The target is a pentapeptide repeat-containing protein from Nostoc: MQGAIFINADLQYTYFCEANLQDAVLFEANLKYTYFSRSNLQGADLHGAELEKAELQEANLSRANMQRIILNKANLLLANLSDINLQEAQLRNTNLQGANLQRADMQNADLYEANLKNADLRTANLQRTSLVYAKLQGADLTGVQNLEIYQIEMAFGDRTTILPDYLEYPKHWQ

The starting binder is a nanobody, numbered sequentially along its chain: DVQLQESGGGLVQAGGSLRLSCAASGSTLSTYNVGWWRQAPGKEREFVARIARGGRIALADSVKGRFTISIDSAENTLALQMNRLKPEDTAVYYCFARNGVYYWGQGTQVTVSS

The two are predicted to dock like this:
């Protein structure tokens, strides 16, 4: 299925576990409840797709285009999201534990109540990203771009969270 | 690429201790984030502990105060000392090394009887 074309397709509940969907064209597809565990979606175009409650554990999404994607409540445990475009993405209540988000473009993304424990966010762009009630314990934010202190004051972090050098730890983080 | 081999798992009574070891070859562990995840039957993998590059340690809330993670740089091994074990700690324990991509061991079973 490498390079497969599914533009605007209704693929709800479809089983793609371990599938090779490298460079697939899935933009604006309805992928709610779809099963992508351990799939290869490297370089896929998913912009504007709907993936609410999709299962993406350990999927490879590196370099994918996920601009304006809806991933609310999706499971991305241990997924590879390096170099991904997540601008304006909706990631509310998304499980991103242990995910690789290095160099991700997350400008204007909404991570309300997202679980980012132990995620690797090194050098990601977090300009205007909402992290309200996001879990950041153990996350690595070394070198993140455009992060301001107000963005993390409502997040759940502690001294295991690695902040970029230009930010001080919020006083309530232990 | 780094190759990882766990050892030290086994059967232990509640309240007991085990020490897991993870031997690395092919690369030096200190260049990676290293640690442990575990998977109980019917459950997803869950984080246990890691040492980041630079030495910063993170532990899951469920194991804080009971588990200690360490690296022996001379032996290129990672250890997990597990004290006051509970039946809830029963799982396959996977060593990992990570610099973006995860490298996993094959896992070692820890069984804690009540």
């Amino acid at each position: 299925m490498q390079g497969a074309i599914f533009i605007n397709a209704d693929l709800q509940y479809t089983y793609f576990c371990e599938a090779n969907l490298q460079d697939a064209v899935l933009f604006e597809a309805n992928l709610k409840y779809t099963y992508f565990s351990r799939s290869n979606l490297q370089g896929a175009d998913l912009h504007g797709a709907e993936l609410e409650k999709a299962e993406l554990q350990e999927a490879n999404l590196s370099r994918a285009n996920m601009q304006r994607i809806i991933l609310n409540k999706a499971n991305l445990l241990l997924a590879n999201l390096s170099d991904i475009n997540l601008q304006e993405a909706q990631l509310r209540n998304t499980n991103l534990q242990g995910a690789n988000l290095q160099r991700a473009d997350m400008q204007n993304a909404d991570l309300y109540e997202a679980n980012l424990k132990n995620a690797d966010l090194r050098t990601a762009n977090l300009q205007r990203t909402s992290l309200v009630y996001a879990k950041l314990q153990g996350a690595d934010l070394t070198g993140v771009q455009n992060l301001e202190i107000y963005q993390i004051e409502m997040a759940f972090g502690d001294r295991t969270t690695i902040l970029p050098d230009y930010l001080e730890y919020p006083k309530h983080w232990q | 690429d780094v190759q990882l081999q766990e050892s030290g798992g086994g059967l232990v009574q509640a309240g007991g201790s085990l020490r897991l070891s993870c031997a690395a070859s092919g690369s030096t562990l200190s260049t990676y984030n290293v640690g442990w995840w575990r998977q109980a039957p019917g459950k997803e993998r869950e984080f246990v502990a890691r040492i980041a590059r630079g030495g910063r340690i993170a532990l899951a809330d469920s194991v804080k105060g009971r588990f200690t993670i360490s690296i022996d740089s001379a032996e290129n091994t990672l250890a997990l000392q597990m004290n006051r074990l509970k039946p809830e700690d029963t799982a396959v324990y996977y060593c990992f090394a990570r610099n973006g991509v995860y490298y996993w061991g094959q896992g070692t079973q820890v069984t804690v009887s009540s």

All structures and binding effects described here are computed predictions, not measurements.

What happens when the binder takes T31→N in CDR1, with V101→G and Y102→N in CDR3?

Predicted affinity rises sharply, and this candidate becomes the reference, the design on which further edits are made. Y102 lay against target L78 and hydrogen-bonded to the backbone of target G98, whereas N102 only grazes the surface. Neither N31 nor G101 holds a contact. Elsewhere, binder N33 gains a hydrogen bond to target D140 and binder R98 settles against target N100, though some other contacts lapse. The gain may come from this resettling, but no single edit can be credited.

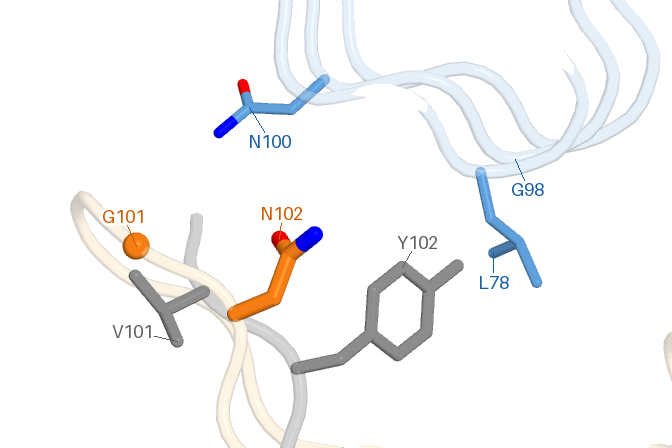
Y102→N and V101→G near target L78, G98 and N100, with old side chains gray, new ones orange and target residues blue. The close-ups each come from a single predicted structure, whose polar contacts are dashed; the text counts only contacts that most of the models share.

How does the binder fare with an edit in each CDR: N33→S, R56→F and R98→K?

It is far inferior by the score. In the reference, N33 bonds to target D140, R56 to target Y169 and the R159 backbone, and R98 to the backbone of target G98. Shorter or nonpolar replacements may fail to keep these bonds, but the candidate cannot be placed reliably on the target, so its contacts are unknown.

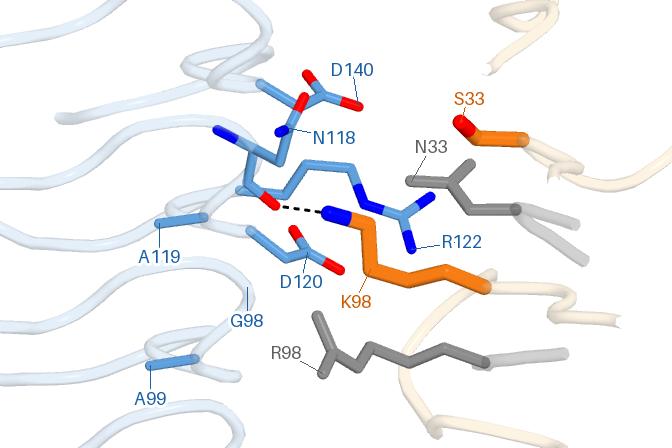
R98→K and N33→S near target G98, D120 and D140.

What do R50→F, A52→L and R56→P do in CDR2?

They are predicted to destabilize the complex greatly. R50 donated hydrogen bonds to the target backbone at G138 and T160, which a phenylalanine side chain cannot do, and proline lacks the reach of R56 toward target Y169. These are plausible causes only, since no dependable binding arrangement emerges.

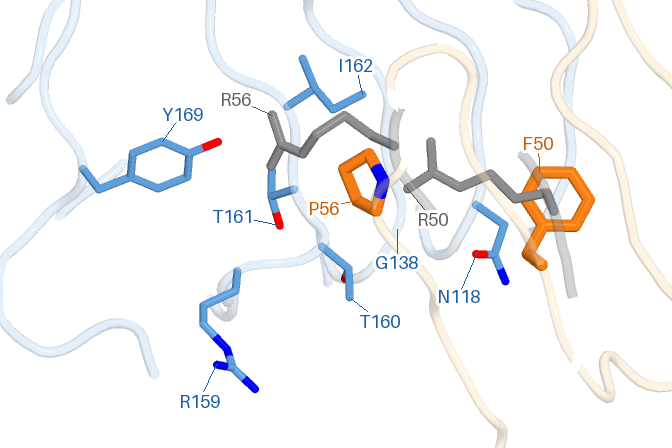
R56→P and R50→F near target G138, T160, I162 and Y169.

Do N99→D and G100→R in CDR3 help or hurt?

They are expected to help, and the candidate becomes the reference. N99 only brushed target R122, while D99 bonds through its backbone to target Q102. R100 gives up glycine's backbone bond to target N100 and sits near the similarly charged target R103. This mixed exchange does not clearly explain the gain.

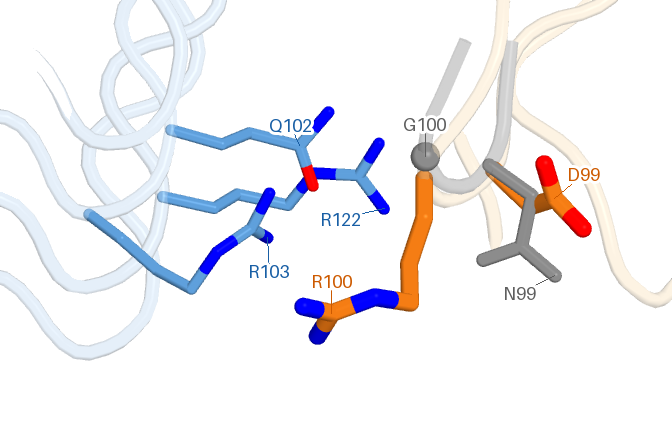
G100→R and N99→D near target Q102, R103 and R122.

What follows from Y32→G in CDR1, G55→K in CDR2 and R100→G in CDR3?

The set is predicted to stabilize the complex and is carried into the reference. Positions 32 and 55 make no lasting target contact before or after. Restoring G100 removes a positive charge beside target R103. Meanwhile, binder D99 loses its backbone bond, and binder R53 gains a salt bridge to target D140 and a hydrogen bond to target T142. Reduced repulsion and a better seated CDR2 may both contribute.

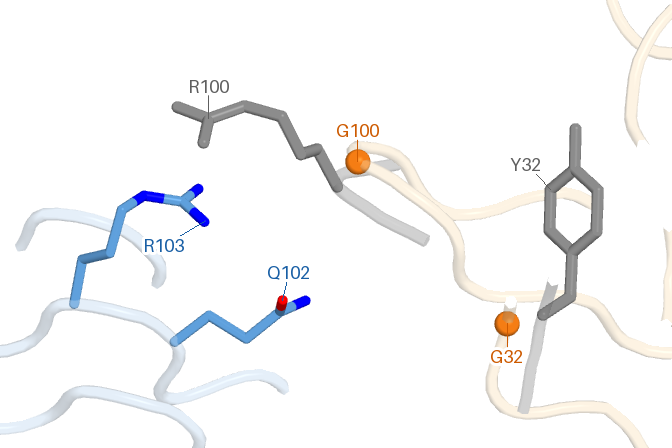
R100→G and Y32→G with target Q102 and R103.

How does N33→E combined with R56→F compare with the reference?

Predicted affinity falls. E33 replaces a hydrogen bond to target D140 with a negative charge near target D120 and D140. F56 still rests on target I162 but cannot hydrogen-bond to target Y169. Either the repulsion or the missing bonds could be responsible.

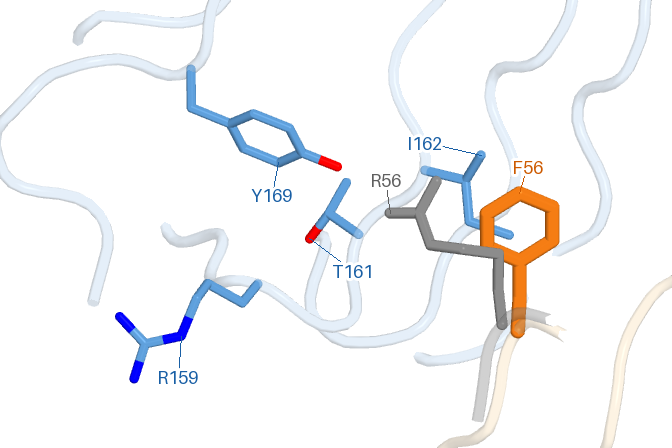
R56→F near target I162 and Y169.

What is the effect of N33→Q in CDR1 with A58→T in CDR2?

The pair is expected to hurt badly. Q33 keeps the bond to target D140 and T58 stays against target T160, but binder R50 loses its bond to the backbone of that threonine. The added bulk may shift CDR2, although the contacts hardly explain so large a drop.

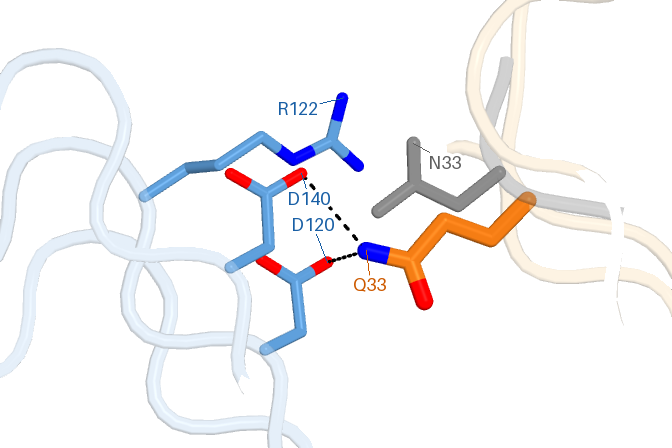
N33→Q near target D120, R122 and D140.

What if CDR2 carries R53→W and A58→N?

Predicted affinity falls steeply, and the modelled placement is too uncertain to read. Tryptophan cannot reproduce the salt bridge from R53 to target D140, and asparagine may fit poorly where the small A58 meets target T160.

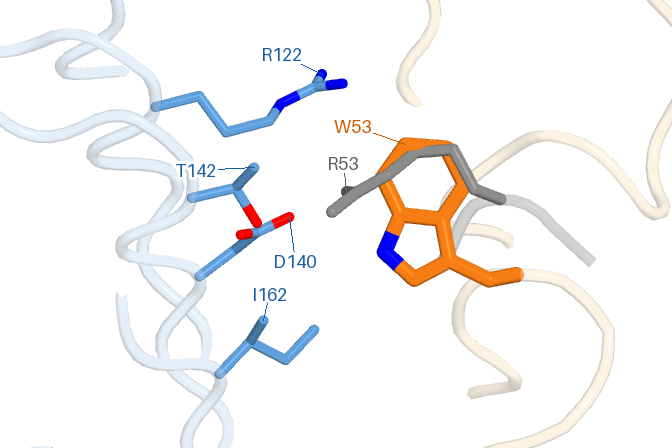
R53→W near target R122, D140 and T142.

How do the aromatic edits N33→W, R56→H and R98→Y perform?

By the score, this candidate is far inferior, and it has no trustworthy bound structure. The original residues made polar links to target D140, Y169 and G98, and R98 also formed a salt bridge with target D120. Rigid rings probably substitute poorly for these flexible hydrogen-bond donors.

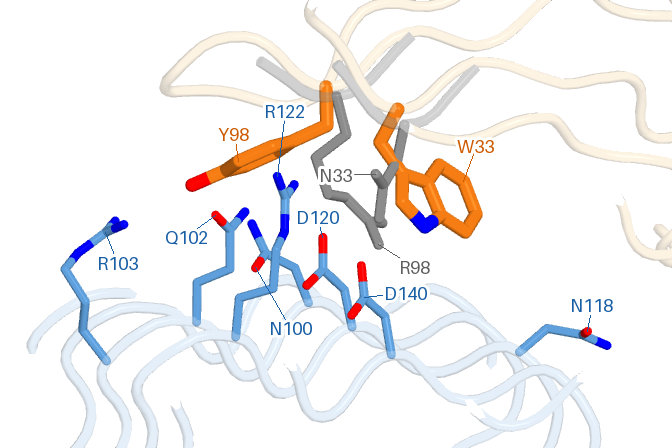
R98→Y and N33→W, laid onto the earlier design's pose, near target N100, D120 and D140.

What comes of A52→I, R56→G and A58→R, all in CDR2?

The trio is predicted to destabilize the complex. I52 presses against target D140 and I162, which alanine only skimmed. R58 keeps contact with target T160 and reaches target N118 and Q137, but brings its charge near target K117. G56 loses the hold on target I162 and Y169. That loss and the possible repulsion seem to outweigh the added contacts.

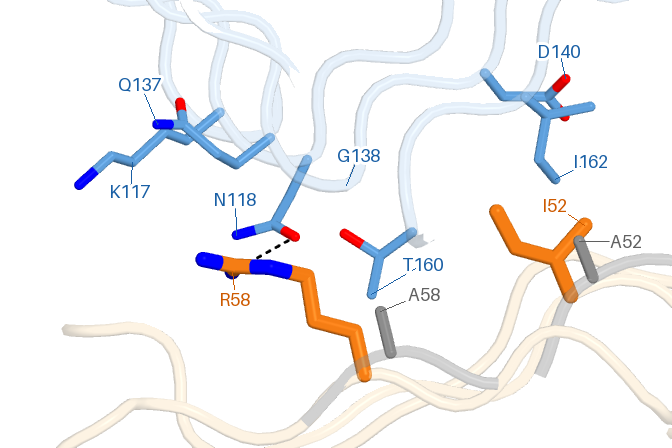
A58→R and A52→I near target K117, N118, D140 and T160.

Where do N33→R, R50→I and N102→S, spread over the CDRs, leave the binder?

They are expected to hurt severely, and no reliable pose is found. N102 had only glancing contacts, so the likelier causes are the other edits, which replace the residues bonding to target D140 and to the target backbone at G138 and T160.

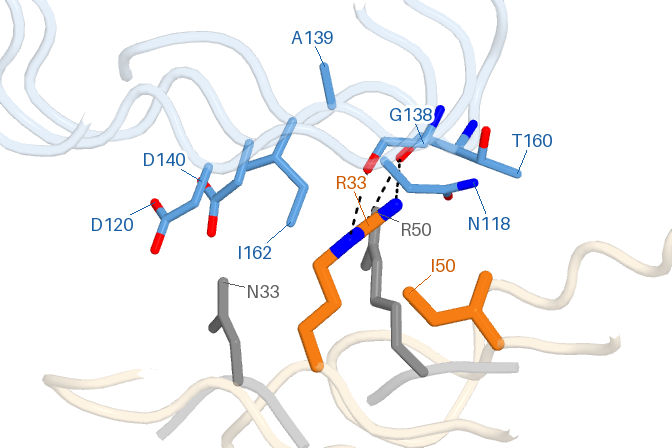
N33→R and R50→I near target G138, D140 and T160.

How does the complex respond to N33→D, A52→V and R53→K?

Its predicted affinity falls a long way. D33 sets a negative charge beside target D140, and neither V52 nor K53 keeps a steady contact, so that aspartate loses both its hydrogen bond and its salt bridge. Binder R50 also lets go of the backbone of target T160. In this setting, a positive charge at position 53 appears insufficient.

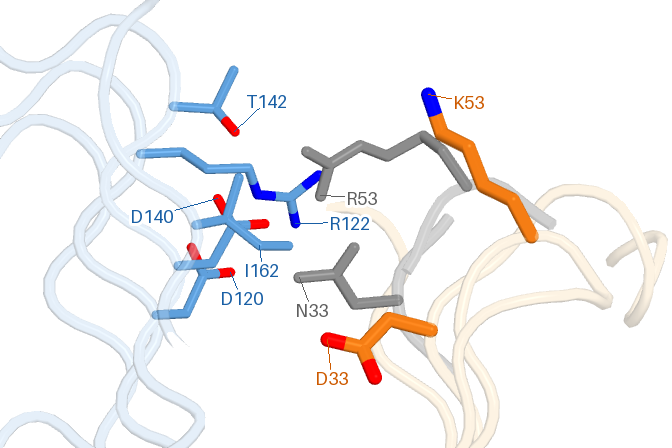
R53→K and N33→D near target D120, D140 and T142.

What results from pairing R53→Q with A58→I in CDR2?

The candidate is much inferior by the score. Q53 retains the hydrogen bond to target T142 but, being neutral, forms no salt bridge. I58 still lies on target T160, yet binder R50 loses its bond there, and binder N33 parts from target D140. As with T58, a branched side chain may be displacing its neighbours.

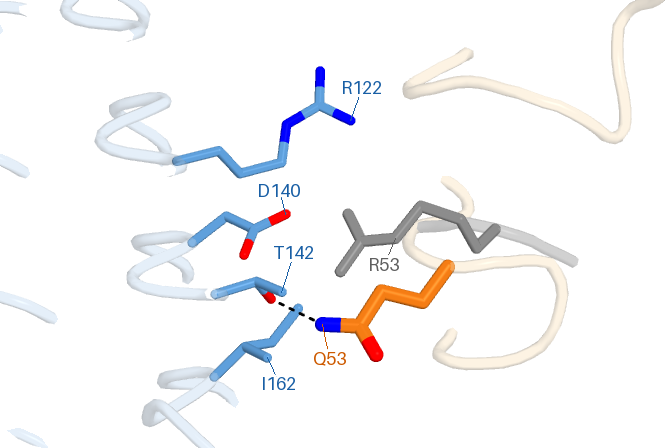
R53→Q near target R122, D140 and T142.

What about A52→T and R56→Y in CDR2, together with R98→L in CDR3?

These edits are predicted to destabilize the complex strongly. T52 and Y56 both lean on target I162, but the bond to target Y169 disappears. L98 covers target N100 and D120 without arginine's salt bridge or backbone bond, and binder N33 releases target D140. Packing apparently cannot replace these polar links.

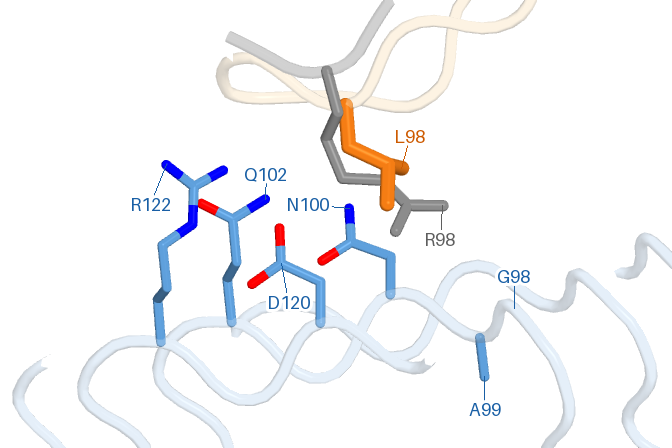
R98→L near target G98, N100 and D120.

Which way does predicted affinity move with N33→R, R56→K and I57→H?

It falls sharply. R33 forms a salt bridge with target D140 and bonds to the target backbone at N118 and G138. In CDR2, H57 merely brushes target T160, as isoleucine did, and K56 stays on target I162 but loses target Y169. That lost bond may matter, but the contacts leave the size of the drop unexplained.

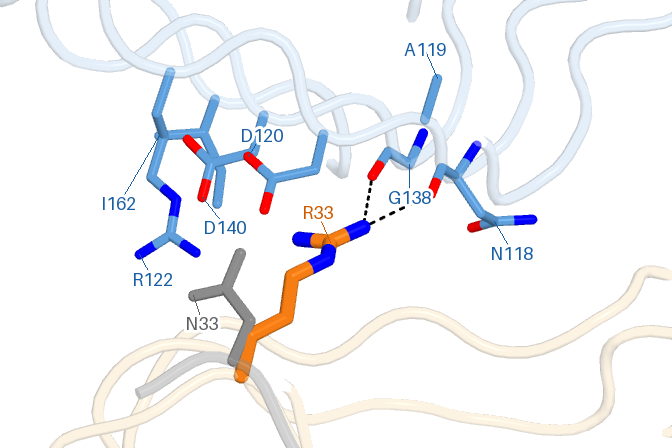
N33→R near target N118, G138 and D140.

What happens when the arginine edits R50→K, R53→H and R98→K come together?

They are expected to hurt greatly. K50 keeps the backbone bond to target G138 but not to T160. H53 hydrogen-bonds to target D140 and K98 to the target backbone at G98 and A99, yet both salt bridges vanish. Although binder N33 gains a bond to target D120, the result suggests that arginine's long reach and broad, charged tip suit this surface better.

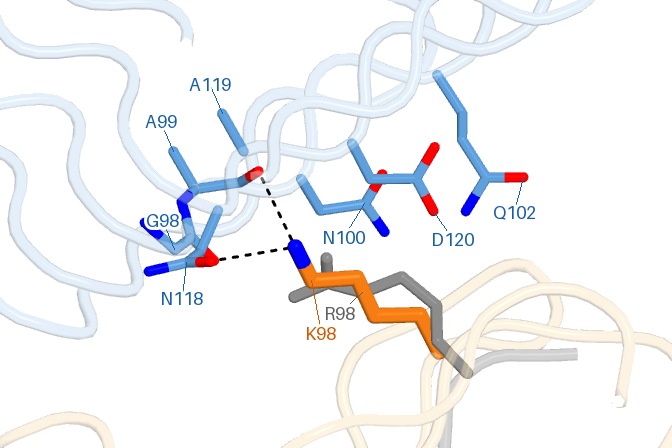
R98→K near target G98, A99 and D120.

How does a candidate with N33→D, A52→N and R53→A compare?

It is far inferior by the score. N52 bonds to target D140 and meets target I162, but A53 makes no steady contact and D33 lies near the like charge of target D120. Binder R56 also loses its bond to target Y169, and binder R98 its salt bridge. The new contacts presumably fall short of covering these losses.

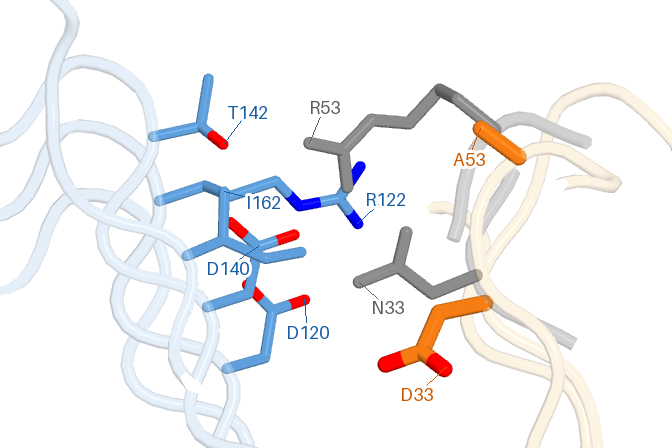
R53→A and N33→D near target D120, D140 and T142.

The best design overall is the standing reference, which carries T31→N, Y32→G, G55→K, N99→D, V101→G and Y102→N. It is far superior to the start by the score, and its interface is predicted with confidence.

Its sequence is: DVQLQESGGGLVQAGGSLRLSCAASGSTLSNGNVGWWRQAPGKEREFVARIARGKRIALADSVKGRFTISIDSAENTLALQMNRLKPEDTAVYYCFARDGGNYWGQGTQVTVSS

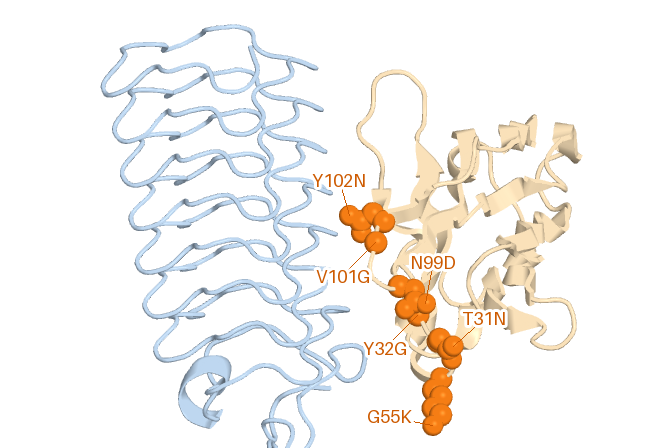
The whole final complex, with the target pale blue, the binder pale orange and side chains that differ from the start as orange spheres.

The predictions favor a binder that offers hydrogen-bond donors to the target's aspartates and exposed loop backbone. That means a compact, neutral N33 at target D140, supported by arginines: R50 at the backbone of target G138 and T160, R53 at target D140 and T142, R56 at target I162 and Y169, and R98 at target G98, N100 and D120. Small alanines appear to suit binder positions 52 and 58. In the unedited framework, W37, R45 and W104 gather around target L78, F47 rests on target N118, and E44 bonds to target Q57 and N75.

The predicted gains come from edits around this core, including smaller side chains at binder positions 101 and 102. The predictions disfavor an acid at 33, extra bulk at 52 or 58, and replacement of the core arginines, even by lysine. Because every candidate combines edits, each of these preferences remains an inference.